Our target is the gene 1.2 protein of Enterobacteria phage T3: MMMGRIYSGNLNDYKDAVARLQEDHDVTVKMESFSYENPAKMCRSCGEVLSVFTRSGHLVASRTFEHSDSDVQINAQTAWLRKVHSELKHWK

And here is our starting design, a 67-residue minibinder: SLSPDEIAYPFVARLDGRTVRVILKSKEPFKTDAELARRADEIAEAIAKENGADEPLVFFDESPFPQ

Here is the predicted structure of the unmutated complex.
Amino acid sequence: MMMGRIYSGNLNDYKDAVARLQEDHDVTVKMESFSYENPAKMCRSCGEVLSVFTRSGHLVASRTFEHSDSDVQINAQTAWLRKVHSELKHWK
Amino acid sequence: SLSPDEIAYPFVARLDGRTVRVILKSKEPFKTDAELARRADEIAEAIAKENGADEPLVFFDESPFPQ
Repeated sequence: MMMGRIYSGNLNDYKDAVARLQEDHDVTVKMESFSYENPAKMCRSCGEVLSVFTRSGHLVASRTFEHSDSDVQINAQTAWLRKVHSELKHWK
Repeated sequence: SLSPDEIAYPFVARLDGRTVRVILKSKEPFKTDAELARRADEIAEAIAKENGADEPLVFFDESPFPQ
């Protein structure tokens, strides 16, 4: 995802969500790109998957985010990270 | 139940505070986490739609959800 000056506030929110999740729950957030043919859209679908791993490398949570307007996508990613952070509070 | 040639990928769909346990069965291992995530997301979205819920969360670690 390409980030410019006009998105800096949204980027800061995203970075904060990643950092809080990683720090509060001792996990690592990773992002991986994907691409596949999507018959429902009659085109290739591209996007990123965000994944949360324990320190030992176990996958805890994930969600795919198809590419869209960069503000829409980063806000959706931030919202998801915050929801995962909240859910993991109940895991202790 | 799981056939001998199937691989189980258990996950949890969290729906507005509710927990739905799912076993994704596949005859071949997923090649990437992205492929697994897309398939799990599709299932979780379908379950959410059936239950009138929105934006399900998918978790693969079941530790806080009783085994």

The site spans target strands and a neighbouring helix. The binder's first helix lies against target Phe34, Tyr36, Val49, Arg63 and Thr64. Its third strand meets target Ala61 and the helical residues Lys83, Val84, Glu87 and Leu88, and the loop that follows runs past target Val60 to Trp91. Every structure and binding effect we discuss is computed rather than measured. Each mutant builds on the best design so far, the current lead.

## Mutant 1: D41E+V58I

The predicted interaction between the target and the D41E+V58I variant suffers. On the binder's helix, Glu41 keeps the hydrogen bonds that aspartate makes to target Thr64 and adds packing there. Binder position 58, in the third strand, only grazes the target either way. These contacts don't explain the loss.

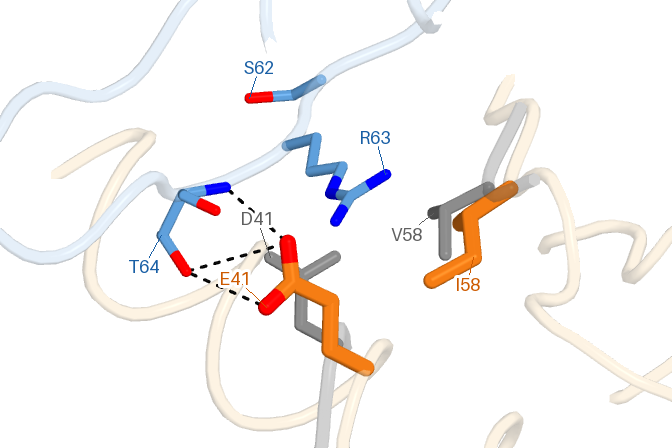
D41E+V58I beside target Ser62, Arg63 and Thr64, with old side chains gray, new ones orange and target residues blue. The close-ups each come from a single predicted structure, whose polar contacts are dashed; only those that persist from model to model count as bonds in the text.

## Mutant 2: V12I+R14V

Once V12I+R14V is made, the modelled interaction is undermined. In the binder's first strand, Ile12 reaches target Trp91, while Val14 touches target Glu87 but cannot form arginine's salt bridge. Losing that charge pair may outweigh the new packing.

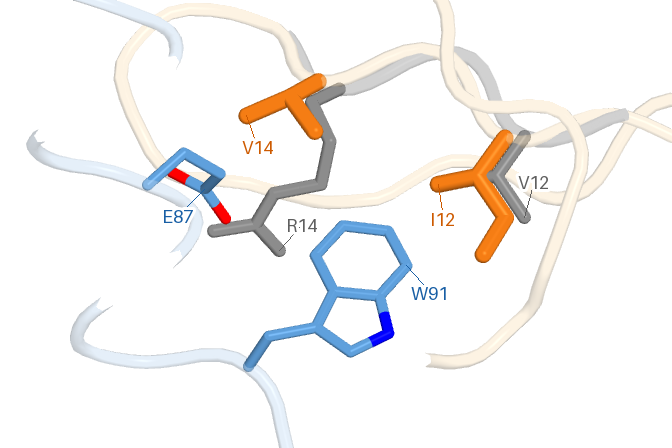
V12I+R14V with target Glu87 and Trp91.

## Mutant 3: L57W+D61Y

Given L57W+D61Y, predicted binding drops sharply. In the current lead, binder Leu57 rests against target Lys83 and Glu87, and binder Asp61 against target Val60. The mutant cannot be placed reliably, so crowding by the larger rings is only a guess.

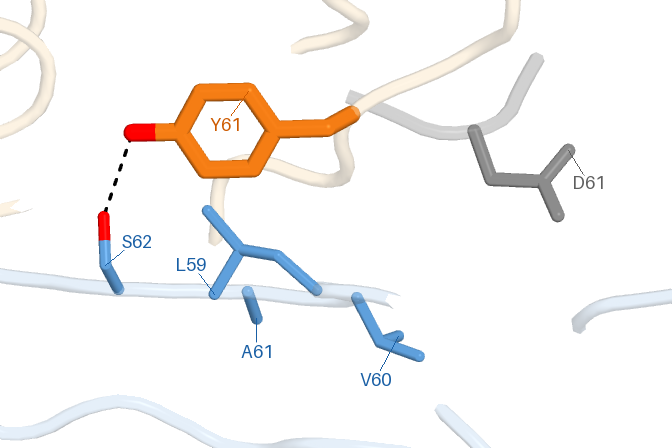
D61Y near target Leu59, Val60, Ala61 and Ser62, with the old binder laid onto the new pose.

## Mutant 4: A34E+P64L

The computed interaction with the A34E+P64L variant is essentially unaffected. Binder Glu34 adds target Phe34 to alanine's contact with Val49. In the binder's last loop, Leu64 extends beyond target Trp91 to Val60 and Leu88, but binder Asp41 loses its packing against target Arg63. More contact need not mean a better design, and we keep the current lead.

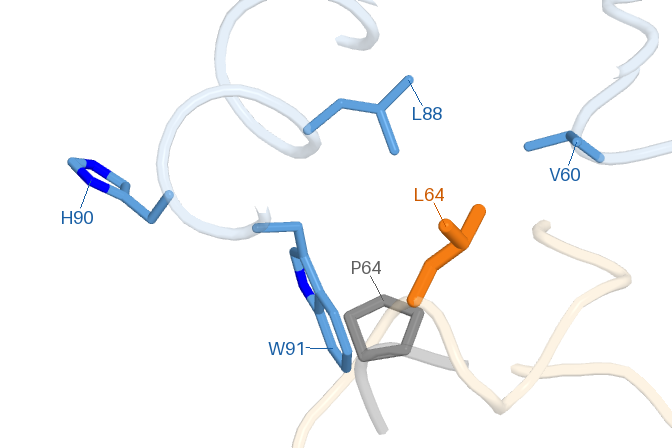
P64L among target Val60, Leu88, His90 and Trp91.

## Mutant 5: E55P+P64I

With E55P+P64I made, the predicted interaction is preserved at about the current lead's level. Binder Pro55 gives up a salt bridge to target Lys83, while binder Ile64 touches target Leu88 as well as Trp91. Binder Glu45 also pairs with target Arg63. Perhaps gains and losses cancel; neither swap is kept.

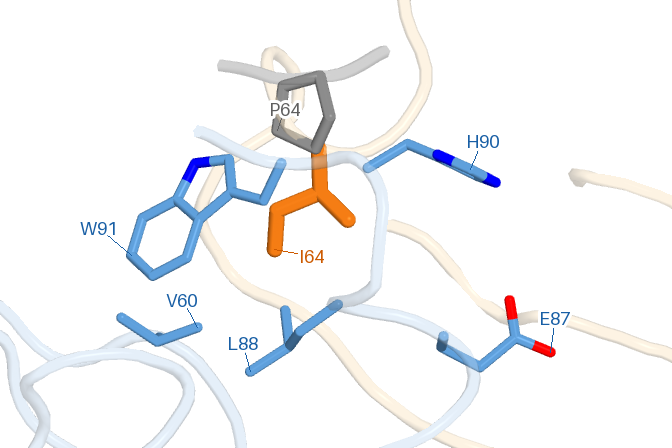
P64I with target Val60, Glu87, Leu88 and Trp91.

## Mutant 6: D41K+P64V

Expected binding, given D41K+P64V, drops. Binder Lys41 loses the hydrogen bonds to target Thr64 and puts a positive side chain against target Arg63. Binder Val64 only brushes target Trp91, where proline makes steady contact. Either change could be costly.

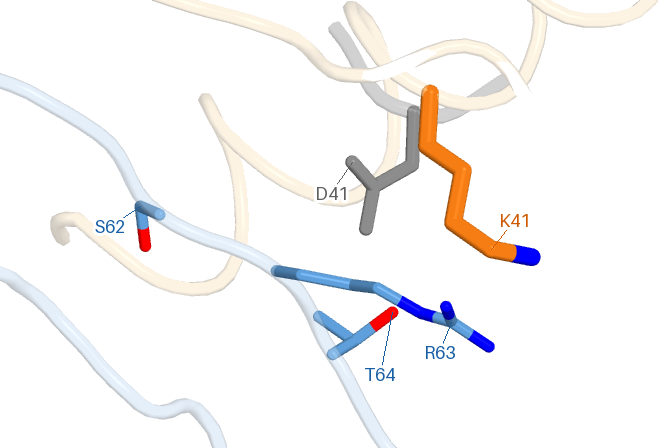
D41K beside target Ser62, Arg63 and Thr64.

## Mutant 7: A37S+R38W

The modelled interaction between the target and the A37S+R38W variant is largely unaffected. Where alanine hardly touches, binder Ser37 hydrogen-bonds to target Ser62 and Thr64. Binder Trp38 trades arginine's broad packing for a hydrogen bond to target Tyr36, and binder Asp41 loses its bond to the side chain of target Thr64. It looks like an even exchange, and the current lead stays.

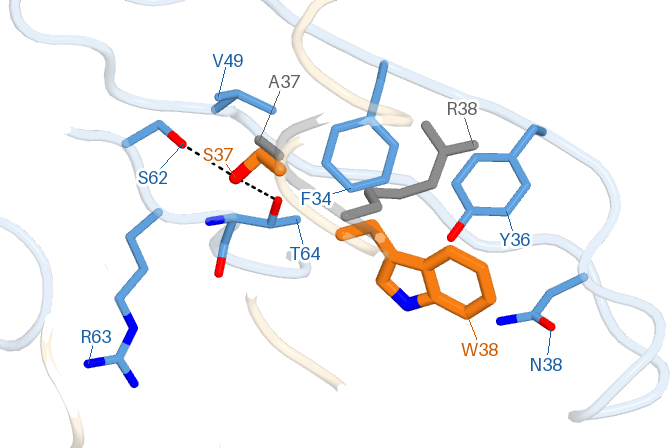
A37S+R38W with target Phe34, Tyr36, Ser62 and Thr64.

## Mutant 8: D33I+E45R

Once D33I+E45R is made, the predicted interaction is strengthened. Binder Asp33 sits near target Glu32, acid beside acid; isoleucine removes that charge and settles against target Phe53. Further along the helix, binder Arg45 approaches the like charge of target Arg63, while binder Glu55 switches its salt bridge from target Lys83 to Arg63. Position 33 offers the simpler explanation, but we cannot separate the swaps. Both enter the current lead.

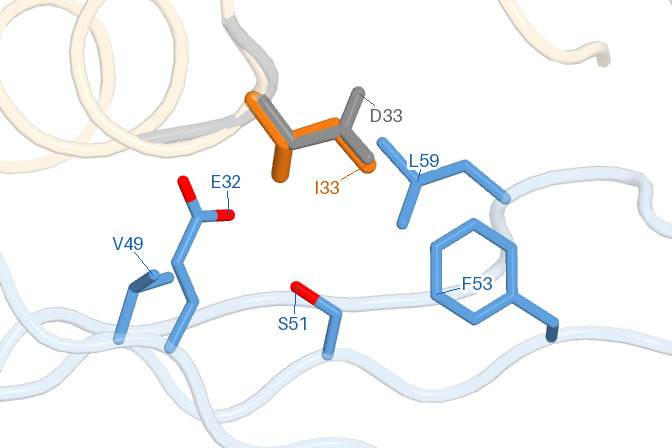
D33I among target Glu32, Val49, Phe53 and Leu59.

## Mutant 9: V12I+D41E

Given V12I+D41E, computed binding rises slightly, and we keep both swaps. Binder position 12 has no stable target contact before or after. Binder Glu41 retains the hydrogen bonds to target Thr64, and its longer chain adds packing against Arg63 and Thr64. That may help, although each swap has already appeared in a losing pair, so context seems to matter.

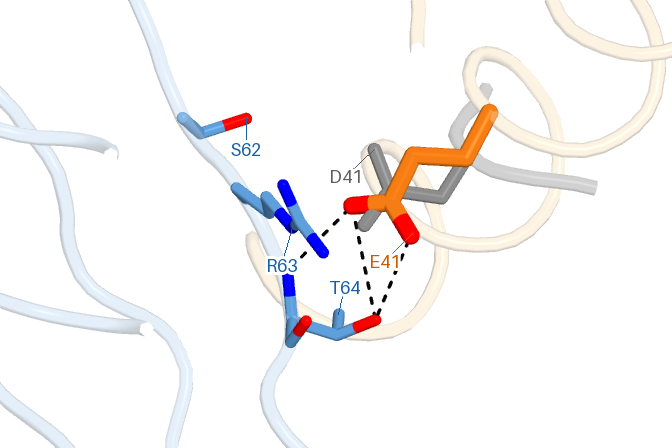
D41E beside target Ser62, Arg63 and Thr64.

## Mutant 10: R14Y+E41N

The predicted interaction with the R14Y+E41N variant suffers badly. Binder Tyr14 loses the salt bridge to target Glu87, and binder Asn41 bonds to the backbone of target Ser62 instead of Thr64. Binder Thr19 and Arg21 do pick up target Glu87, but apparently cannot make up for the two lost anchors.

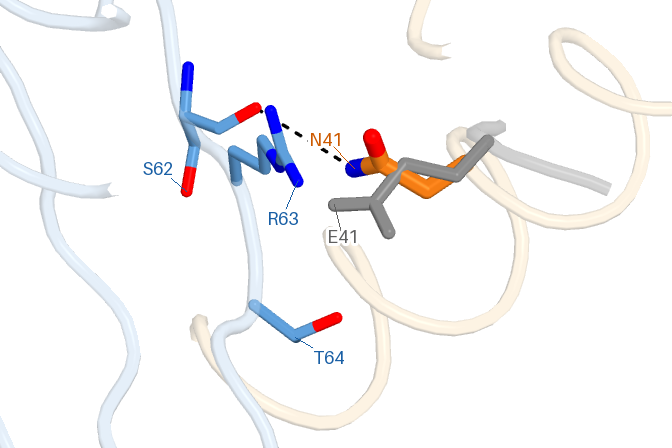
E41N with target Ser62, Arg63 and Thr64.

## Mutant 11: A34T+P64M

Once A34T+P64M is made, the computed interaction is undermined. Binder Thr34 keeps target Phe34 but loses Val49, and binder position 64 moves from target Thr54 to Val60 and Lys92. Branched threonine may suit this helix less well than alanine, though the methionine could also be responsible.

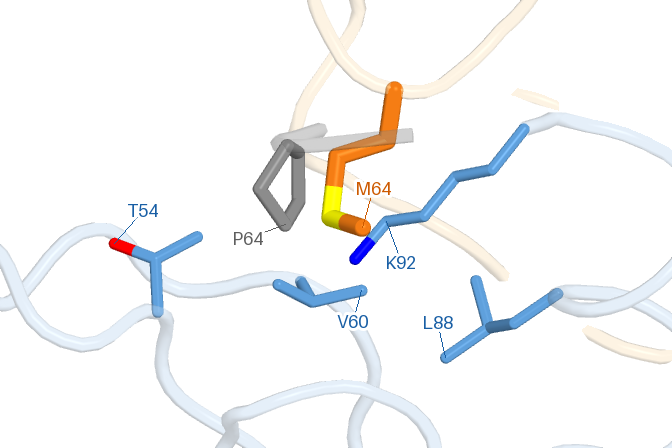
P64M among target Thr54, Val60, Leu88 and Lys92.

## Mutant 12: E41S+L57K

Modelled binding, given E41S+L57K, drops steeply. The binder adopts a different pose, with neither new residue in stable contact. Serine is probably too short to replace glutamate at target Thr64, and lysine would bring positive charge to where leucine lies against target Lys83.

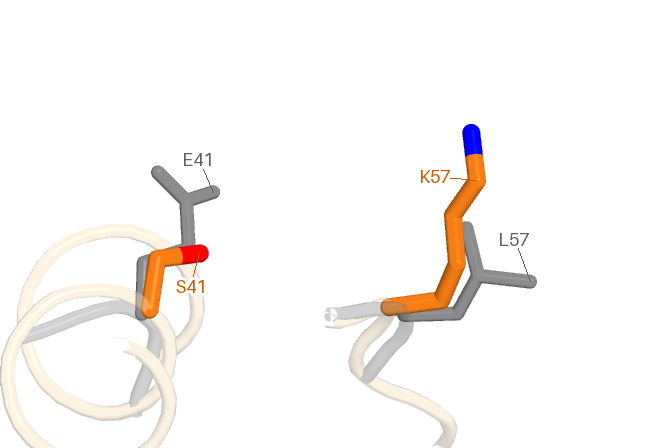
E41S+L57K, with the old binder laid onto the new pose.

## Mutant 13: I33S+F59P

The interaction between the target and the I33S+F59P variant is predicted to suffer greatly. Again the pose changes. Binder position 33 lets go of target Phe53, and position 59 loses target Ala61, Val84 and Glu87. Both swaps remove hydrophobic bulk, and proline may also distort the binder's strand.

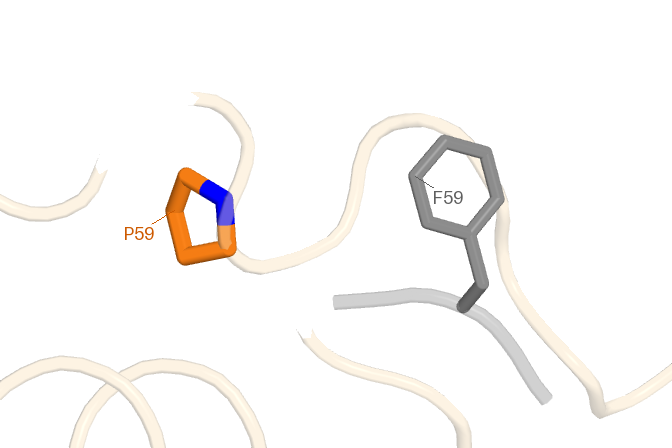
F59P, with the old binder superimposed on the new pose.

## Mutant 14: L36M+R38V

With L36M+R38V made, the expected interaction is roughly preserved, and the current lead stays. Binder Met36 skims target Leu59 just as leucine does. Binder Val38 keeps arginine's contacts with target Tyr36 and Thr64, suggesting that this helix position supplies packing more than charge.

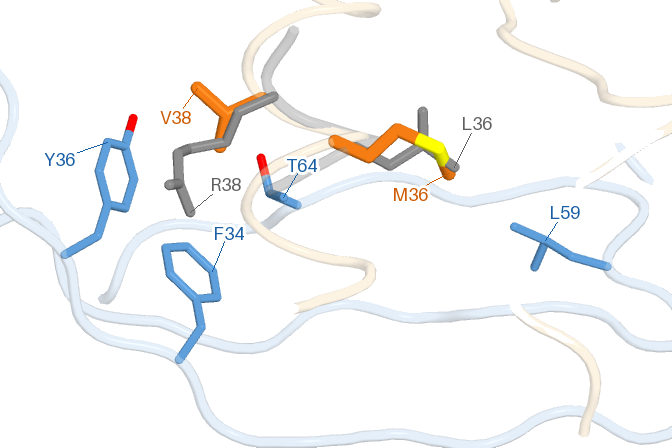
L36M+R38V with target Phe34, Tyr36, Leu59 and Thr64.

## Mutant 15: R14K+E41K

Given R14K+E41K, predicted binding falls a long way. No reliable pose emerges, so we reason from the old contacts. Lysine at binder position 14 keeps the charge that pairs with target Glu87 but changes its geometry. At position 41 it reverses the charge beside target Arg63, as in mutant 6, making that the likelier culprit.

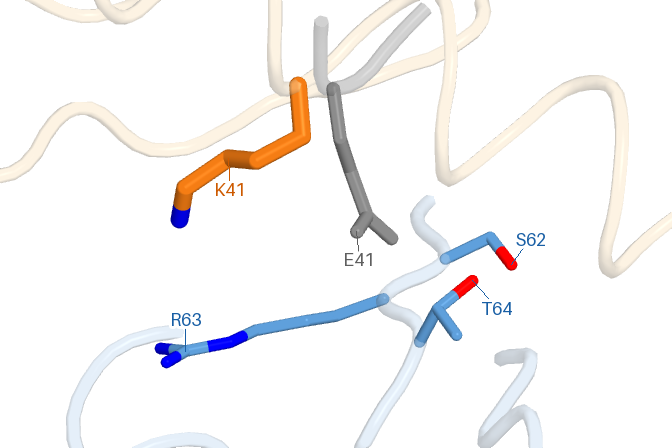
E41K near target Ser62, Arg63 and Thr64.

## Mutant 16: E28K+V58I

The modelled interaction with the E28K+V58I variant benefits slightly, and both swaps join the current lead. Binder loop position 28 has no lasting target contact with either charge. Binder Ile58, like valine, only grazes target Val60, Ala61 and Ser62. The contacts leave this small gain unexplained.

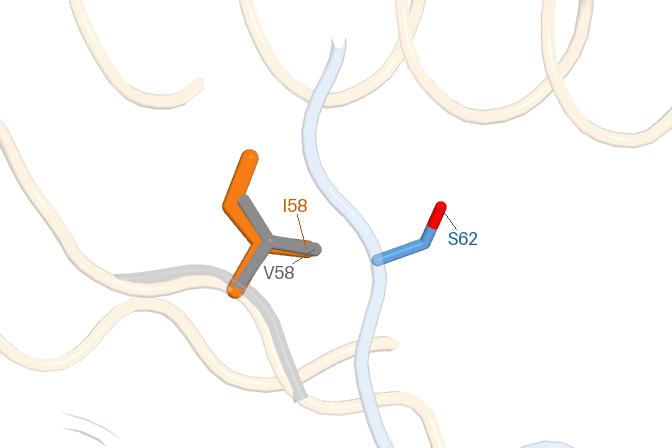
V58I beside target Ser62.

## Mutant 17: A34H+F59H

Once A34H+F59H is made, the predicted interaction is severely undermined, leaving no trustworthy pose. In the current lead, binder Ala34 tucks against target Phe34 and Val49, while binder Phe59 covers target Val60, Ala61 and Glu87. Histidine may be too bulky for the first spot, too polar for the second, or both.

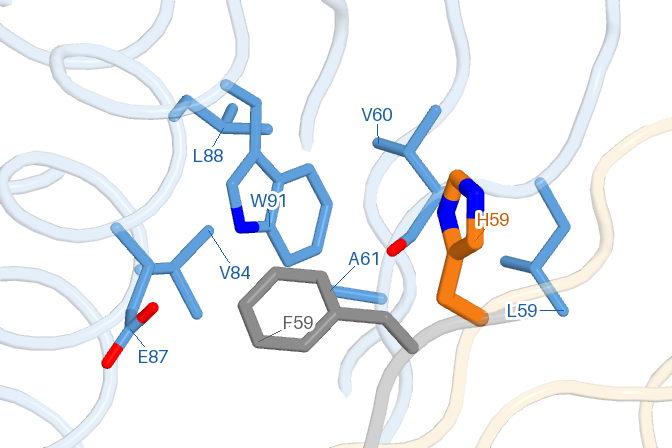
F59H among target Val60, Ala61, Val84, Glu87 and Leu88.

## Mutant 18: D61Y+S63Y

Computed binding, given D61Y+S63Y, stays about level. In the binder's last loop, Tyr61 keeps target His58 and Val60, adding Thr54 and a backbone hydrogen bond to Val60. Binder Tyr63 reaches target Trp91 and Lys92, where serine holds nothing. Once more, extra contacts from this loop bring no clear gain, and neither swap is kept.

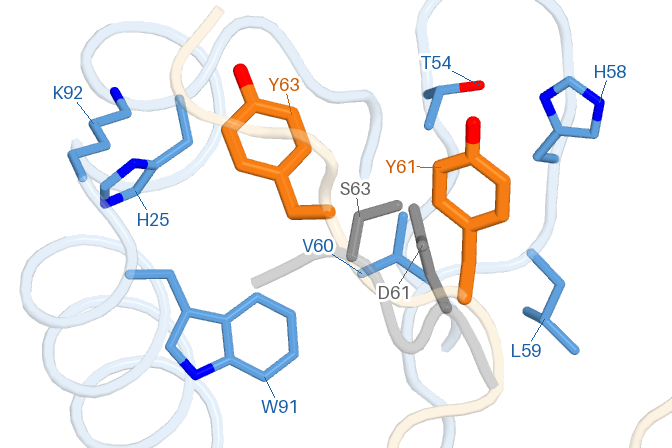
D61Y+S63Y with target Thr54, His58, Val60, Trp91 and Lys92.

## The final design

The best design overall carries V12I+E28K+D33I+D41E+E45R+V58I and is predicted to bind far better than the start, with a confidently modelled interface.

Here is its sequence: SLSPDEIAYPFIARLDGRTVRVILKSKKPFKTIAELARRAEEIARAIAKENGADEPLIFFDESPFPQ

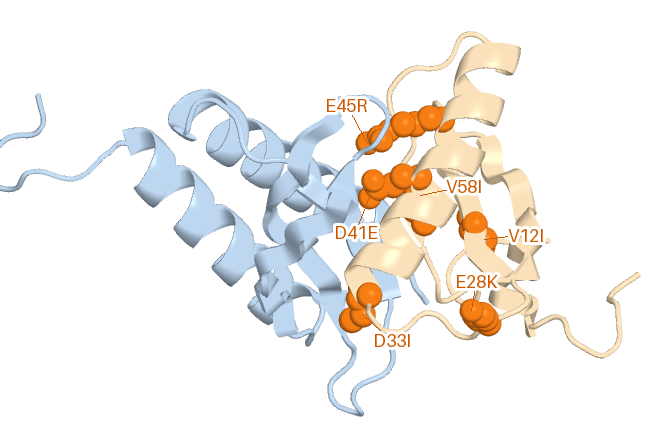
The whole final complex, with the target pale blue, the binder pale orange and side chains that differ from the start as orange spheres.

So what does this target want? Every swap comes paired, so our reading of single positions is inference. On the binder's helix, the predictions favor a hydrophobic residue at 33, against target Phe53 and Leu59, over an acid near target Glu32. They favor an acid at binder position 41, beside target Arg63 and hydrogen-bonded to Thr64; every mutant with lysine, asparagine or serine there fares worse. Alanine suits binder position 34, though glutamate appears tolerated, and position 38 accepts quite different side chains.

On the binder's strands, the predictions favor Arg14 for its salt bridge to target Glu87, Leu57 against the target's helix, and the aromatic Phe59 between that helix and target Ala61. Next door, binder Phe60, never swapped, makes a backbone hydrogen bond to target Val60.

Enlarging side chains in the binder's last loop brings no clear predicted benefit. What the predictions most discourage is disturbing the binder's charged anchors at 14 and 41, or trading its Leu57 and Phe59 for residues that are oversized, polar or likely to break the strand.